The target is a PilZ domain-containing protein from Massilia, and the sequence used here may be just one domain of it.

Target sequence: MTVEQRNSLRRVIKTKALLALDGRGTDSGRTTDVGMDGLGINFPDPVDAGRPGYVRFTVLMEGQPSVVTARVKTQYCIFSQGEFKVGLQFMDLDQSASVVISRYLR

The binder is an antibody Fv, numbered sequentially along each chain rather than by an antibody scheme.

Starting design: VH: EVQLQQSGAELVKPGASVKLSCKASGYPFTDGAFHWVKQRPGRGLEWIGRIYPKYNYAKYNEKFKSKATLTVDKPSSTAYMQLSSLTSEDSAVYYCARQLDFGSHKFEYWGQGTTLTVSS VL: QAVVTQESALTTSPGETVTLTCRSSTGAVTTTNHPNWVQEKPDHLFTGLIGGTSNRLPGVPARFSGSLIGNKAALTITGAQTEDEAIYFCALGYGGVWVFGGGTKLTVL

Predicted structure:
Amino acid sequence: MTVEQRNSLRRVIKTKALLALDGRGTDSGRTTDVGMDGLGINFPDPVDAGRPGYVRFTVLMEGQPSVVTARVKTQYCIFSQGEFKVGLQFMDLDQSASVVISRYLR
Amino acid sequence: EVQLQQSGAELVKPGASVKLSCKASGYPFTDGAFHWVKQRPGRGLEWIGRIYPKYNYAKYNEKFKSKATLTVDKPSSTAYMQLSSLTSEDSAVYYCARQLDFGSHKFEYWGQGTTLTVSS
Amino acid sequence: QAVVTQESALTTSPGETVTLTCRSSTGAVTTTNHPNWVQEKPDHLFTGLIGGTSNRLPGVPARFSGSLIGNKAALTITGAQTEDEAIYFCALGYGGVWVFGGGTKLTVL
Repeated sequence: MTVEQRNSLRRVIKTKALLALDGRGTDSGRTTDVGMDGLGINFPDPVDAGRPGYVRFTVLMEGQPSVVTARVKTQYCIFSQGEFKVGLQFMDLDQSASVVISRYLR
Repeated sequence: EVQLQQSGAELVKPGASVKLSCKASGYPFTDGAFHWVKQRPGRGLEWIGRIYPKYNYAKYNEKFKSKATLTVDKPSSTAYMQLSSLTSEDSAVYYCARQLDFGSHKFEYWGQGTTLTVSS
Repeated sequence: QAVVTQESALTTSPGETVTLTCRSSTGAVTTTNHPNWVQEKPDHLFTGLIGGTSNRLPGVPARFSGSLIGNKAALTITGAQTEDEAIYFCALGYGGVWVFGGGTKLTVL
């Protein structure tokens, strides 16, 4: 799935994110955008595409942080201008995470 | 079997340049990364940089940005490091090390090292 | 900029358990540093032991294990053997830049 083939609305979000792909350590990056179907993150190094894992990131609304943890799968890893944009698909979004993200997208 | 075969010892004069090679086999060349490491006696190990062949993208230790240039040749499955403006401080053993997957962040396989002697 | 610090030397005996540590000047070592452990034996023979904090690399004996202990990365050799006499380097990643520690010379007597 490419960025152009997303099936939900996206909003810019620029927060710290931690990605722990299965069988890997933890990679720290900064989010670019979020929707109900997934999350974009920039990393300084590439990651494997098509790999499941967990993401943890903060959604800040009116100065109030909410931490989201979600099961994900990497969909793509694109190199541009010295950074790697990684697209994550949410595999299983629990109710609290879904509410937080939904409110952020309004 | 994953293998890294490095080029033979070099004896060079100050001011010259040298290009060291690391020929890889046993794993897809464009997967993962190649790291380069410097070892001087009693000085431990210094990470010089790494290159991702798939992206033709290298990142360097700041200390080595003006000294080292990392390249790859995909047809020959060979990674290269060029060292320029050589001085006696560049006399060392240089290793290539292989990271097999992009997200693994592991120094999984090591070459045998190439000894560089810079002598007037 | 970051400095990675290891014990300069340790002595152990065959059958004993020994733990080597790896400290970062920037703070606690975490999985975001992707700790690696590499063994150097005579004639510049380098062997990767541990990557990704705790993942044993191919062919590495089960007596070698990696972990985080307190604020440091650790390499534990459970039941040390005479062939484990070597220099052990740790490497820590910082946003895609790597720093090696000074190495620990392990003597097995």

The site on the target includes a loop from Gly23 to Thr26 with the adjoining Asp27, a second loop from Pro44 to Asp48, and a patch formed by Phe79, Gly82 and Phe84. Arg51 and Cys77 lie on strands at the site.

All structures and changes in binding described here are predictions, and none has been measured. Each round edits the baseline, the best design up to that point.

## Round 1: heavy-chain 102 and 105

Heavy-chain Phe102→Asn and His105→Tyr, both in CDR-H3, together improve predicted binding. Asn102 keeps the contacts Phe made with target Pro46 and Val47, and its backbone now hydrogen-bonds to target Asp48. Tyr105 retains the histidine's hydrogen bond to target Asp27 and also rests against that residue. Heavy-chain Asp101 gains a salt bridge to target Arg51. Either edit could be responsible, and both enter the baseline.

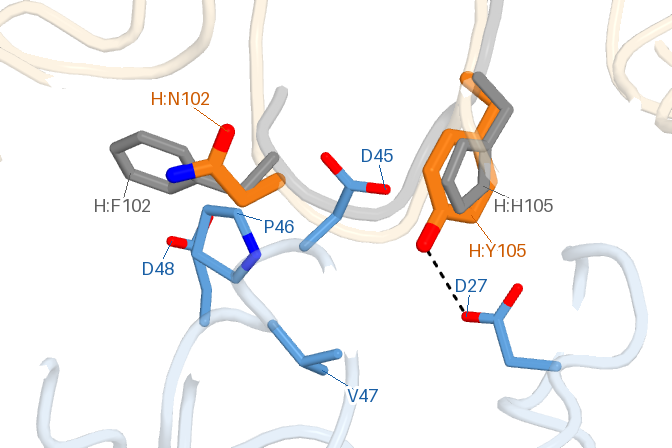
Heavy-chain Phe102→Asn and His105→Tyr by target Asp27 and Asp45 to Asp48, with old side chains gray, new ones orange and target residues blue. Throughout, dashed lines are the polar contacts of just the one model drawn; only those that persist from model to model count as bonds in the text.

## Round 2: heavy-chain 52 and 101

With heavy-chain Tyr52→Phe in CDR-H2 and Asp101→Lys in CDR-H3, predicted affinity decreases. Phe52 still lies against target Asp45 and Pro46 but has no hydroxyl to hydrogen-bond to Asp45. Lys101 replaces salt bridges to target Arg24 and Arg51 with a positive charge close to Arg24. Both changes plausibly cost something, and neither is kept.

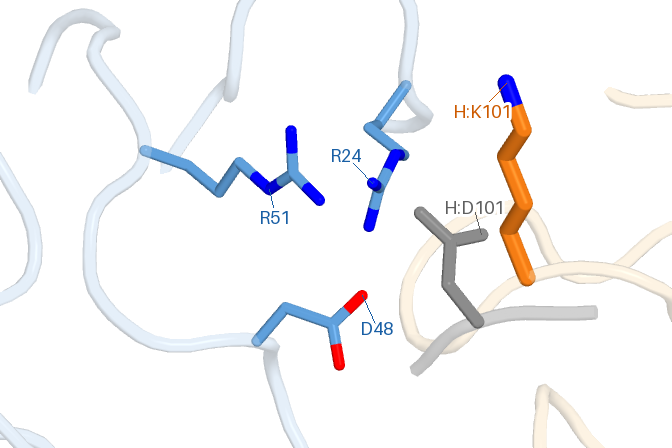
Heavy-chain Asp101→Lys with target Arg24, Asp48 and Arg51.

## Round 3: heavy-chain 52 and 104

Heavy-chain Tyr52→Trp and Ser104→Asp leave predicted binding essentially unchanged. Trp52 covers target Asp45 and Pro46 but loses the hydrogen bond to Asp45. In CDR-H3, Ser104 only grazed target Arg24, whereas Asp104 sits against it and hydrogen-bonds to the backbone of target Gly25. A loss and a gain may be cancelling. The baseline stays as it is.

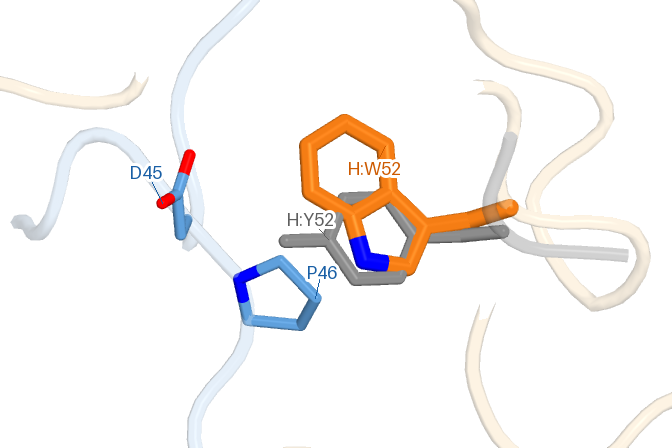
Heavy-chain Tyr52→Trp with target Asp45 and Pro46.

## Round 4: heavy-chain 50 and light-chain 96

Pairing heavy-chain Arg50→Ser in CDR-H2 with light-chain Gly96→Arg in CDR-L3 makes no clear difference to predicted affinity. Ser50 gives up the salt bridge to target Asp45, and heavy-chain Tyr52 loses its hydrogen bond there too. Where Gly96 hardly reached the target, Arg96 meets target Pro44 and hydrogen-bonds to the backbone of Gly82. The new arginine may compensate for the old one, but the pair is not adopted.

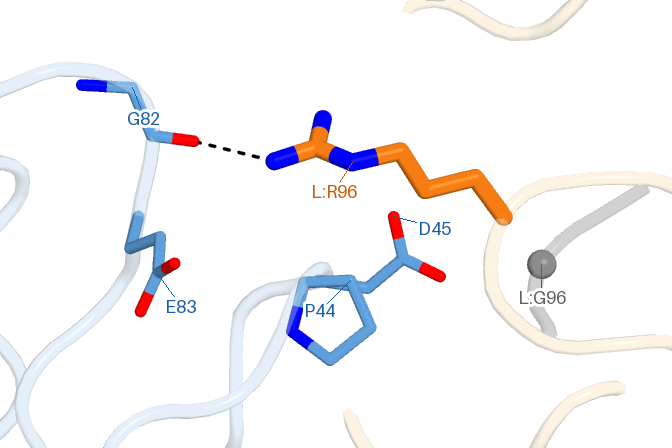
Light-chain Gly96→Arg with target Pro44, Asp45, Gly82 and Glu83.

## Round 5: heavy-chain 52 and 102

Heavy-chain Tyr52→Trp combined with Asn102→Leu is predicted to impair binding severely. Trp52 reaches target Phe84 but again lacks the hydrogen bond to Asp45. Leu102 touches only target Pro46, losing the Val47 contact and the backbone hydrogen bonds to Asp48. Heavy-chain Asp101 also loses its salt bridge to target Arg24, which suggests that CDR-H3 is less well seated. Both edits are dropped.

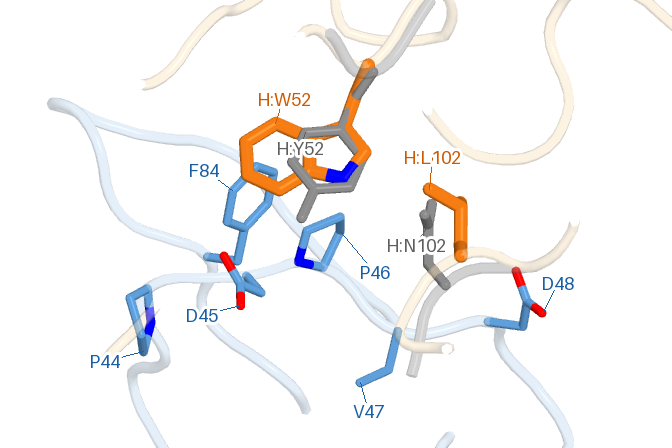
Heavy-chain Asn102→Leu and Tyr52→Trp with target Pro44 to Asp48 and Phe84.

## Round 6: heavy-chain 57

Heavy-chain Tyr57→Gly, in CDR-H2, gives a much poorer predicted binder. The tyrosine lay across target Phe79, Gly82 and Phe84, while glycine makes only a glancing contact with Phe79. This single edit points to the value of covering the aromatic patch, although glycine may also loosen the loop. Tyr57 stays.

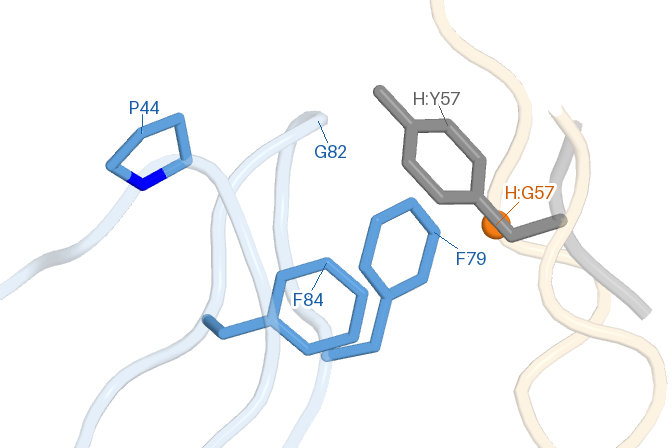
Heavy-chain Tyr57→Gly with target Pro44, Phe79, Gly82 and Phe84.

## Round 7: light-chain 34

After light-chain His34→Asn in CDR-L1, predicted binding is about the same. The histidine touched target Gly25 and hydrogen-bonded to Asp27 and the Thr26 backbone, whereas asparagine makes no lasting contact. Meanwhile, heavy-chain Ser104 gains a hydrogen bond to the target Gly25 backbone. The histidine's contacts appear either modest in value or replaceable. The edit is not carried forward.

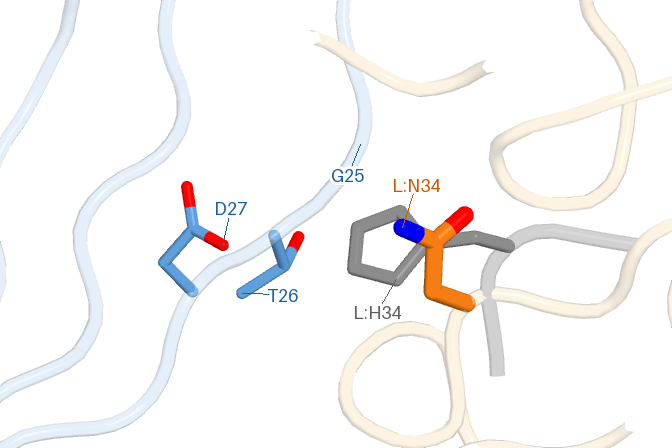
Light-chain His34→Asn with target Gly25, Thr26 and Asp27.

## Round 8: heavy-chain 107

Heavy-chain Phe107→Leu, in CDR-H3, is computed to be favorable. Neither side chain makes steady contact with the target, so direct contacts do not explain the result. Heavy-chain Asn102 does gain closer contact and a side-chain hydrogen bond with target Asp48, hinting that the smaller residue lets the loop settle differently. Leu107 joins the baseline.

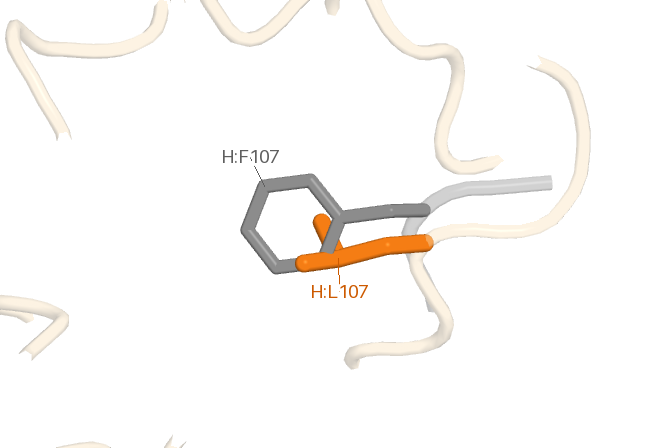
Heavy-chain Phe107→Leu, with no target residue near enough to be drawn.

## Round 9: heavy-chain 55 and 106

Predicted binding is reduced by heavy-chain Tyr55→Val in CDR-H2 together with Lys106→Arg in CDR-H3. Valine still meets target Phe79 and Phe84 but no longer reaches Pro46. Position 106 stays peripheral, with lysine brushing target Gly23 and arginine brushing Arg24. Losing the ring that spanned the proline and the phenylalanines is a likely cause, though it is not tested alone. Neither edit is retained.

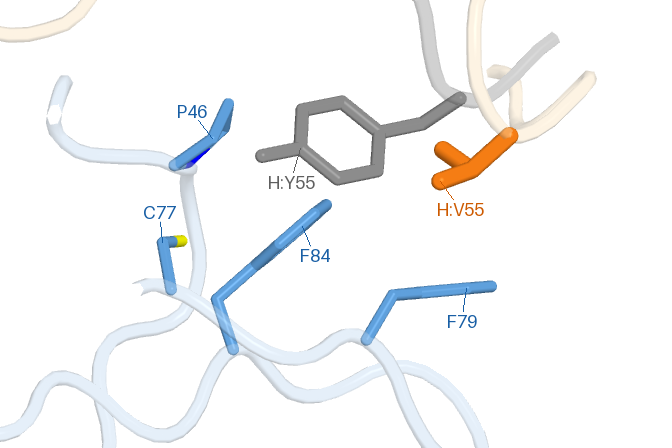
Heavy-chain Tyr55→Val with target Pro46, Cys77, Phe79 and Phe84.

## Round 10: heavy-chain 52

On its own, heavy-chain Tyr52→Trp lowers predicted affinity. The larger ring adds contact with target Phe84 but forfeits the hydrogen bond to Asp45, and heavy-chain Asn102 loses its backbone-to-backbone hydrogen bond with target Asp48. The extra surface seems not to repay these losses. This also suggests that Asp104 offset a cost in round 3, although that baseline was different. Tyr52 remains.

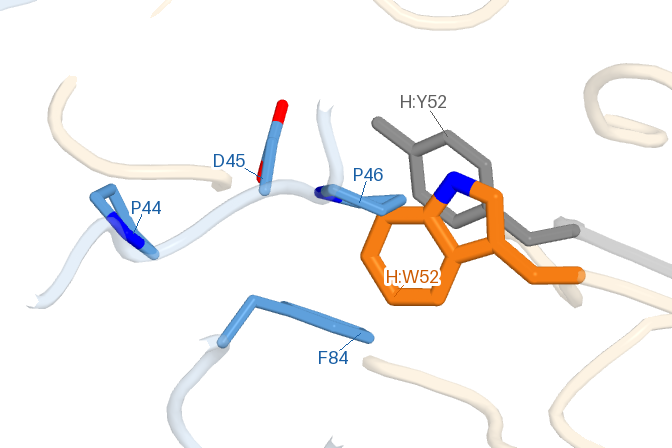
Heavy-chain Tyr52→Trp with target Pro44, Asp45, Pro46 and Phe84.

## Round 11: heavy-chain 52 and 102

Heavy-chain Tyr52→Trp with Asn102→Phe is computed to be strongly unfavorable. Trp52 behaves as in round 10. Phe102 keeps contact with target Pro46 and Val47, and its backbone hydrogen-bonds to Arg24, but every contact with Asp48 is lost. The drop exceeds that of Trp52 alone on the same baseline, so Phe102 appears to add a cost, perhaps by letting go of Asp48. The pair is discarded.

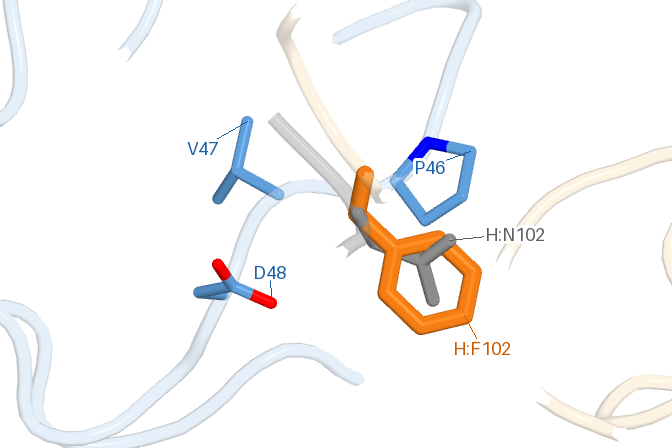
Heavy-chain Asn102→Phe with target Pro46, Val47 and Asp48.

## Round 12: light-chain 52 and 55

Light-chain Gly52→Glu and Asn55→Asp, both in CDR-L2, are predicted to impair binding. Glu52 gains contact with target Arg24 and a hydrogen bond to the Gly25 backbone, but no salt bridge. Asp55 loses the hydrogen bond to the target Gly23 backbone, probably because a carboxylate cannot donate one as the amide did. Heavy-chain Tyr105 also leaves target Asp27. The baseline is left unchanged.

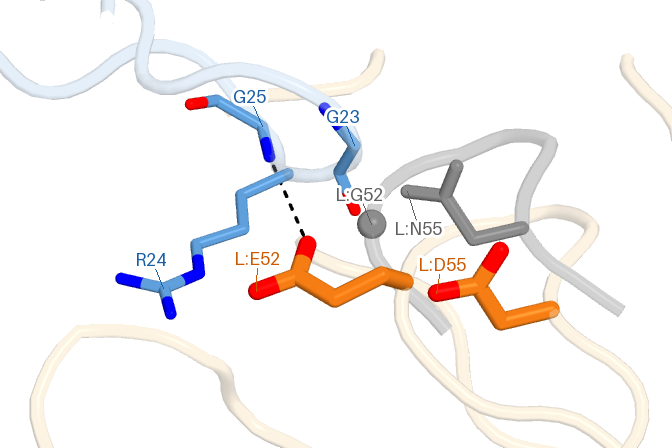
Light-chain Gly52→Glu and Asn55→Asp with target Gly23, Arg24 and Gly25.

## Round 13: heavy-chain 102 and 104

Heavy-chain Asn102→Tyr plus Ser104→Asp yields a better predicted binder. Tyr102 lies along target Pro46, Val47 and Asp48 and, unlike Leu or Phe, keeps a backbone hydrogen bond to Asp48, though asparagine's other bonds there are lost. Asp104 contacts target Arg24 and hydrogen-bonds to the Gly25 backbone, as in round 3. Heavy-chain Tyr105 shifts its hydrogen bond from target Asp27 to Asp45. The gain cannot be assigned to one edit, and both are carried forward.

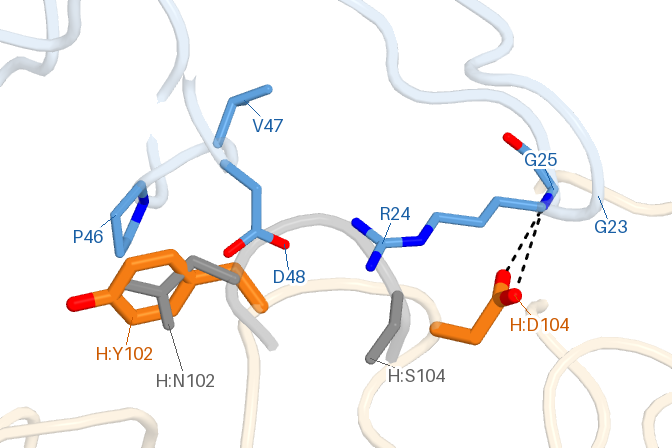
Heavy-chain Asn102→Tyr and Ser104→Asp with target Gly23 to Gly25 and Pro46 to Asp48.

## Round 14: heavy-chain 103 and light-chain 32

Predicted affinity decreases with heavy-chain Gly103→Ser in CDR-H3 and light-chain Thr32→Val in CDR-L1. Ser103 turns faint contacts into firm contact with target Arg24 and hydrogen bonds to Asp48, while Val32 touches target Thr26 as threonine did. These contacts do not explain the decline. Elsewhere, heavy-chain Tyr105 loses its hydrogen bond to target Asp45, so the loop may need glycine's flexibility. Neither edit is kept.

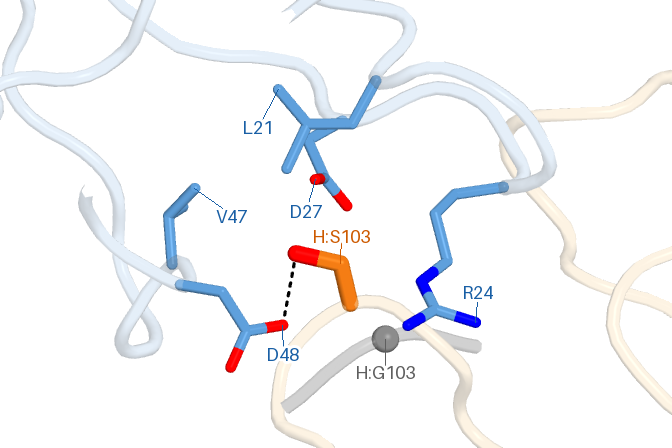
Heavy-chain Gly103→Ser with target Leu21, Arg24, Asp27, Val47 and Asp48.

## Round 15: heavy-chain 101 and 105

With heavy-chain Asp101→Asn and Tyr105→Glu, predicted binding is sharply reduced. Asn101 escapes the nearby like charge of target Asp48 but loses the salt bridge to Arg24, which heavy-chain Asp104 takes up instead. Glu105 abandons the tyrosine's contact and hydrogen bond with target Asp45 and puts a negative charge near Asp27. Repulsion and lost contacts probably both contribute, and the edits are dropped.

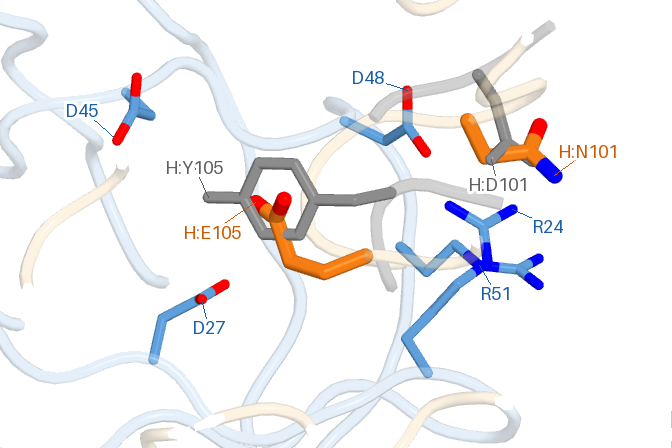
Heavy-chain Asp101→Asn and Tyr105→Glu with target Arg24, Asp27, Asp45, Asp48 and Arg51.

## The final design and the target's preferences

The best design is the one from round 13. It differs from the start by heavy-chain Phe102→Tyr, Ser104→Asp, His105→Tyr and Phe107→Leu, all in CDR-H3. Its predicted binding is far better than the start's, and its interface is modelled with confidence.

Final design: VH: EVQLQQSGAELVKPGASVKLSCKASGYPFTDGAFHWVKQRPGRGLEWIGRIYPKYNYAKYNEKFKSKATLTVDKPSSTAYMQLSSLTSEDSAVYYCARQLDYGDYKLEYWGQGTTLTVSS VL: QAVVTQESALTTSPGETVTLTCRSSTGAVTTTNHPNWVQEKPDHLFTGLIGGTSNRLPGVPARFSGSLIGNKAALTITGAQTEDEAIYFCALGYGGVWVFGGGTKLTVL

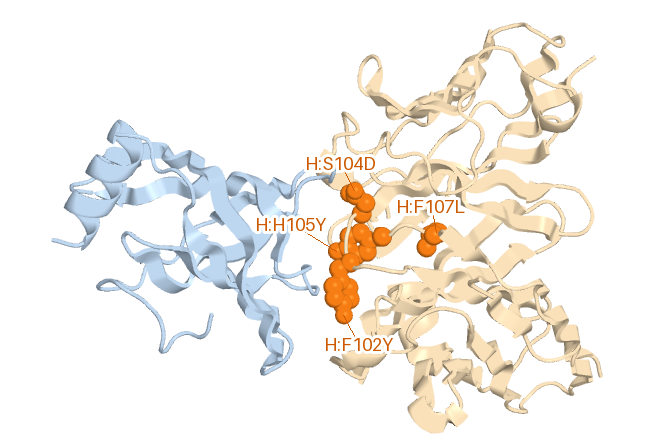
The whole final complex, with the target pale blue, the binder pale orange and side chains that differ from the start as orange spheres.

The predictions favor aromatic cover for target Pro46, Phe79 and Phe84, supplied by heavy-chain Tyr55 and Tyr57. The evidence is clearest for Tyr57. Target Asp45 is best met by hydrogen-bond donors and positive charge, here heavy-chain Tyr52, Tyr105, Arg50 and Lys59, although Arg50 can be traded for light-chain Arg96 without a predicted loss.

Near target Arg24, the favored design has acidic heavy-chain Asp101 and Asp104. Heavy-chain 102 does best with Tyr or Asn, which follow target Pro46 and Val47 while keeping a backbone hydrogen bond to Asp48, and Leu is preferred to Phe at heavy-chain 107. Light-chain Thr31 and Asn55 hydrogen-bond to the target's Gly23 to Thr26 loop, while light-chain His34 seems less important.

The predictions argue against Gly at heavy-chain 57 and Trp at heavy-chain 52. On the weaker evidence of paired edits, they also disfavor Leu or Phe at heavy-chain 102, shrinking heavy-chain Tyr55, replacing heavy-chain Gly103, removing the charge of heavy-chain Asp101, adding acids to CDR-L2, and placing an acid at heavy-chain 105 beside target Asp27.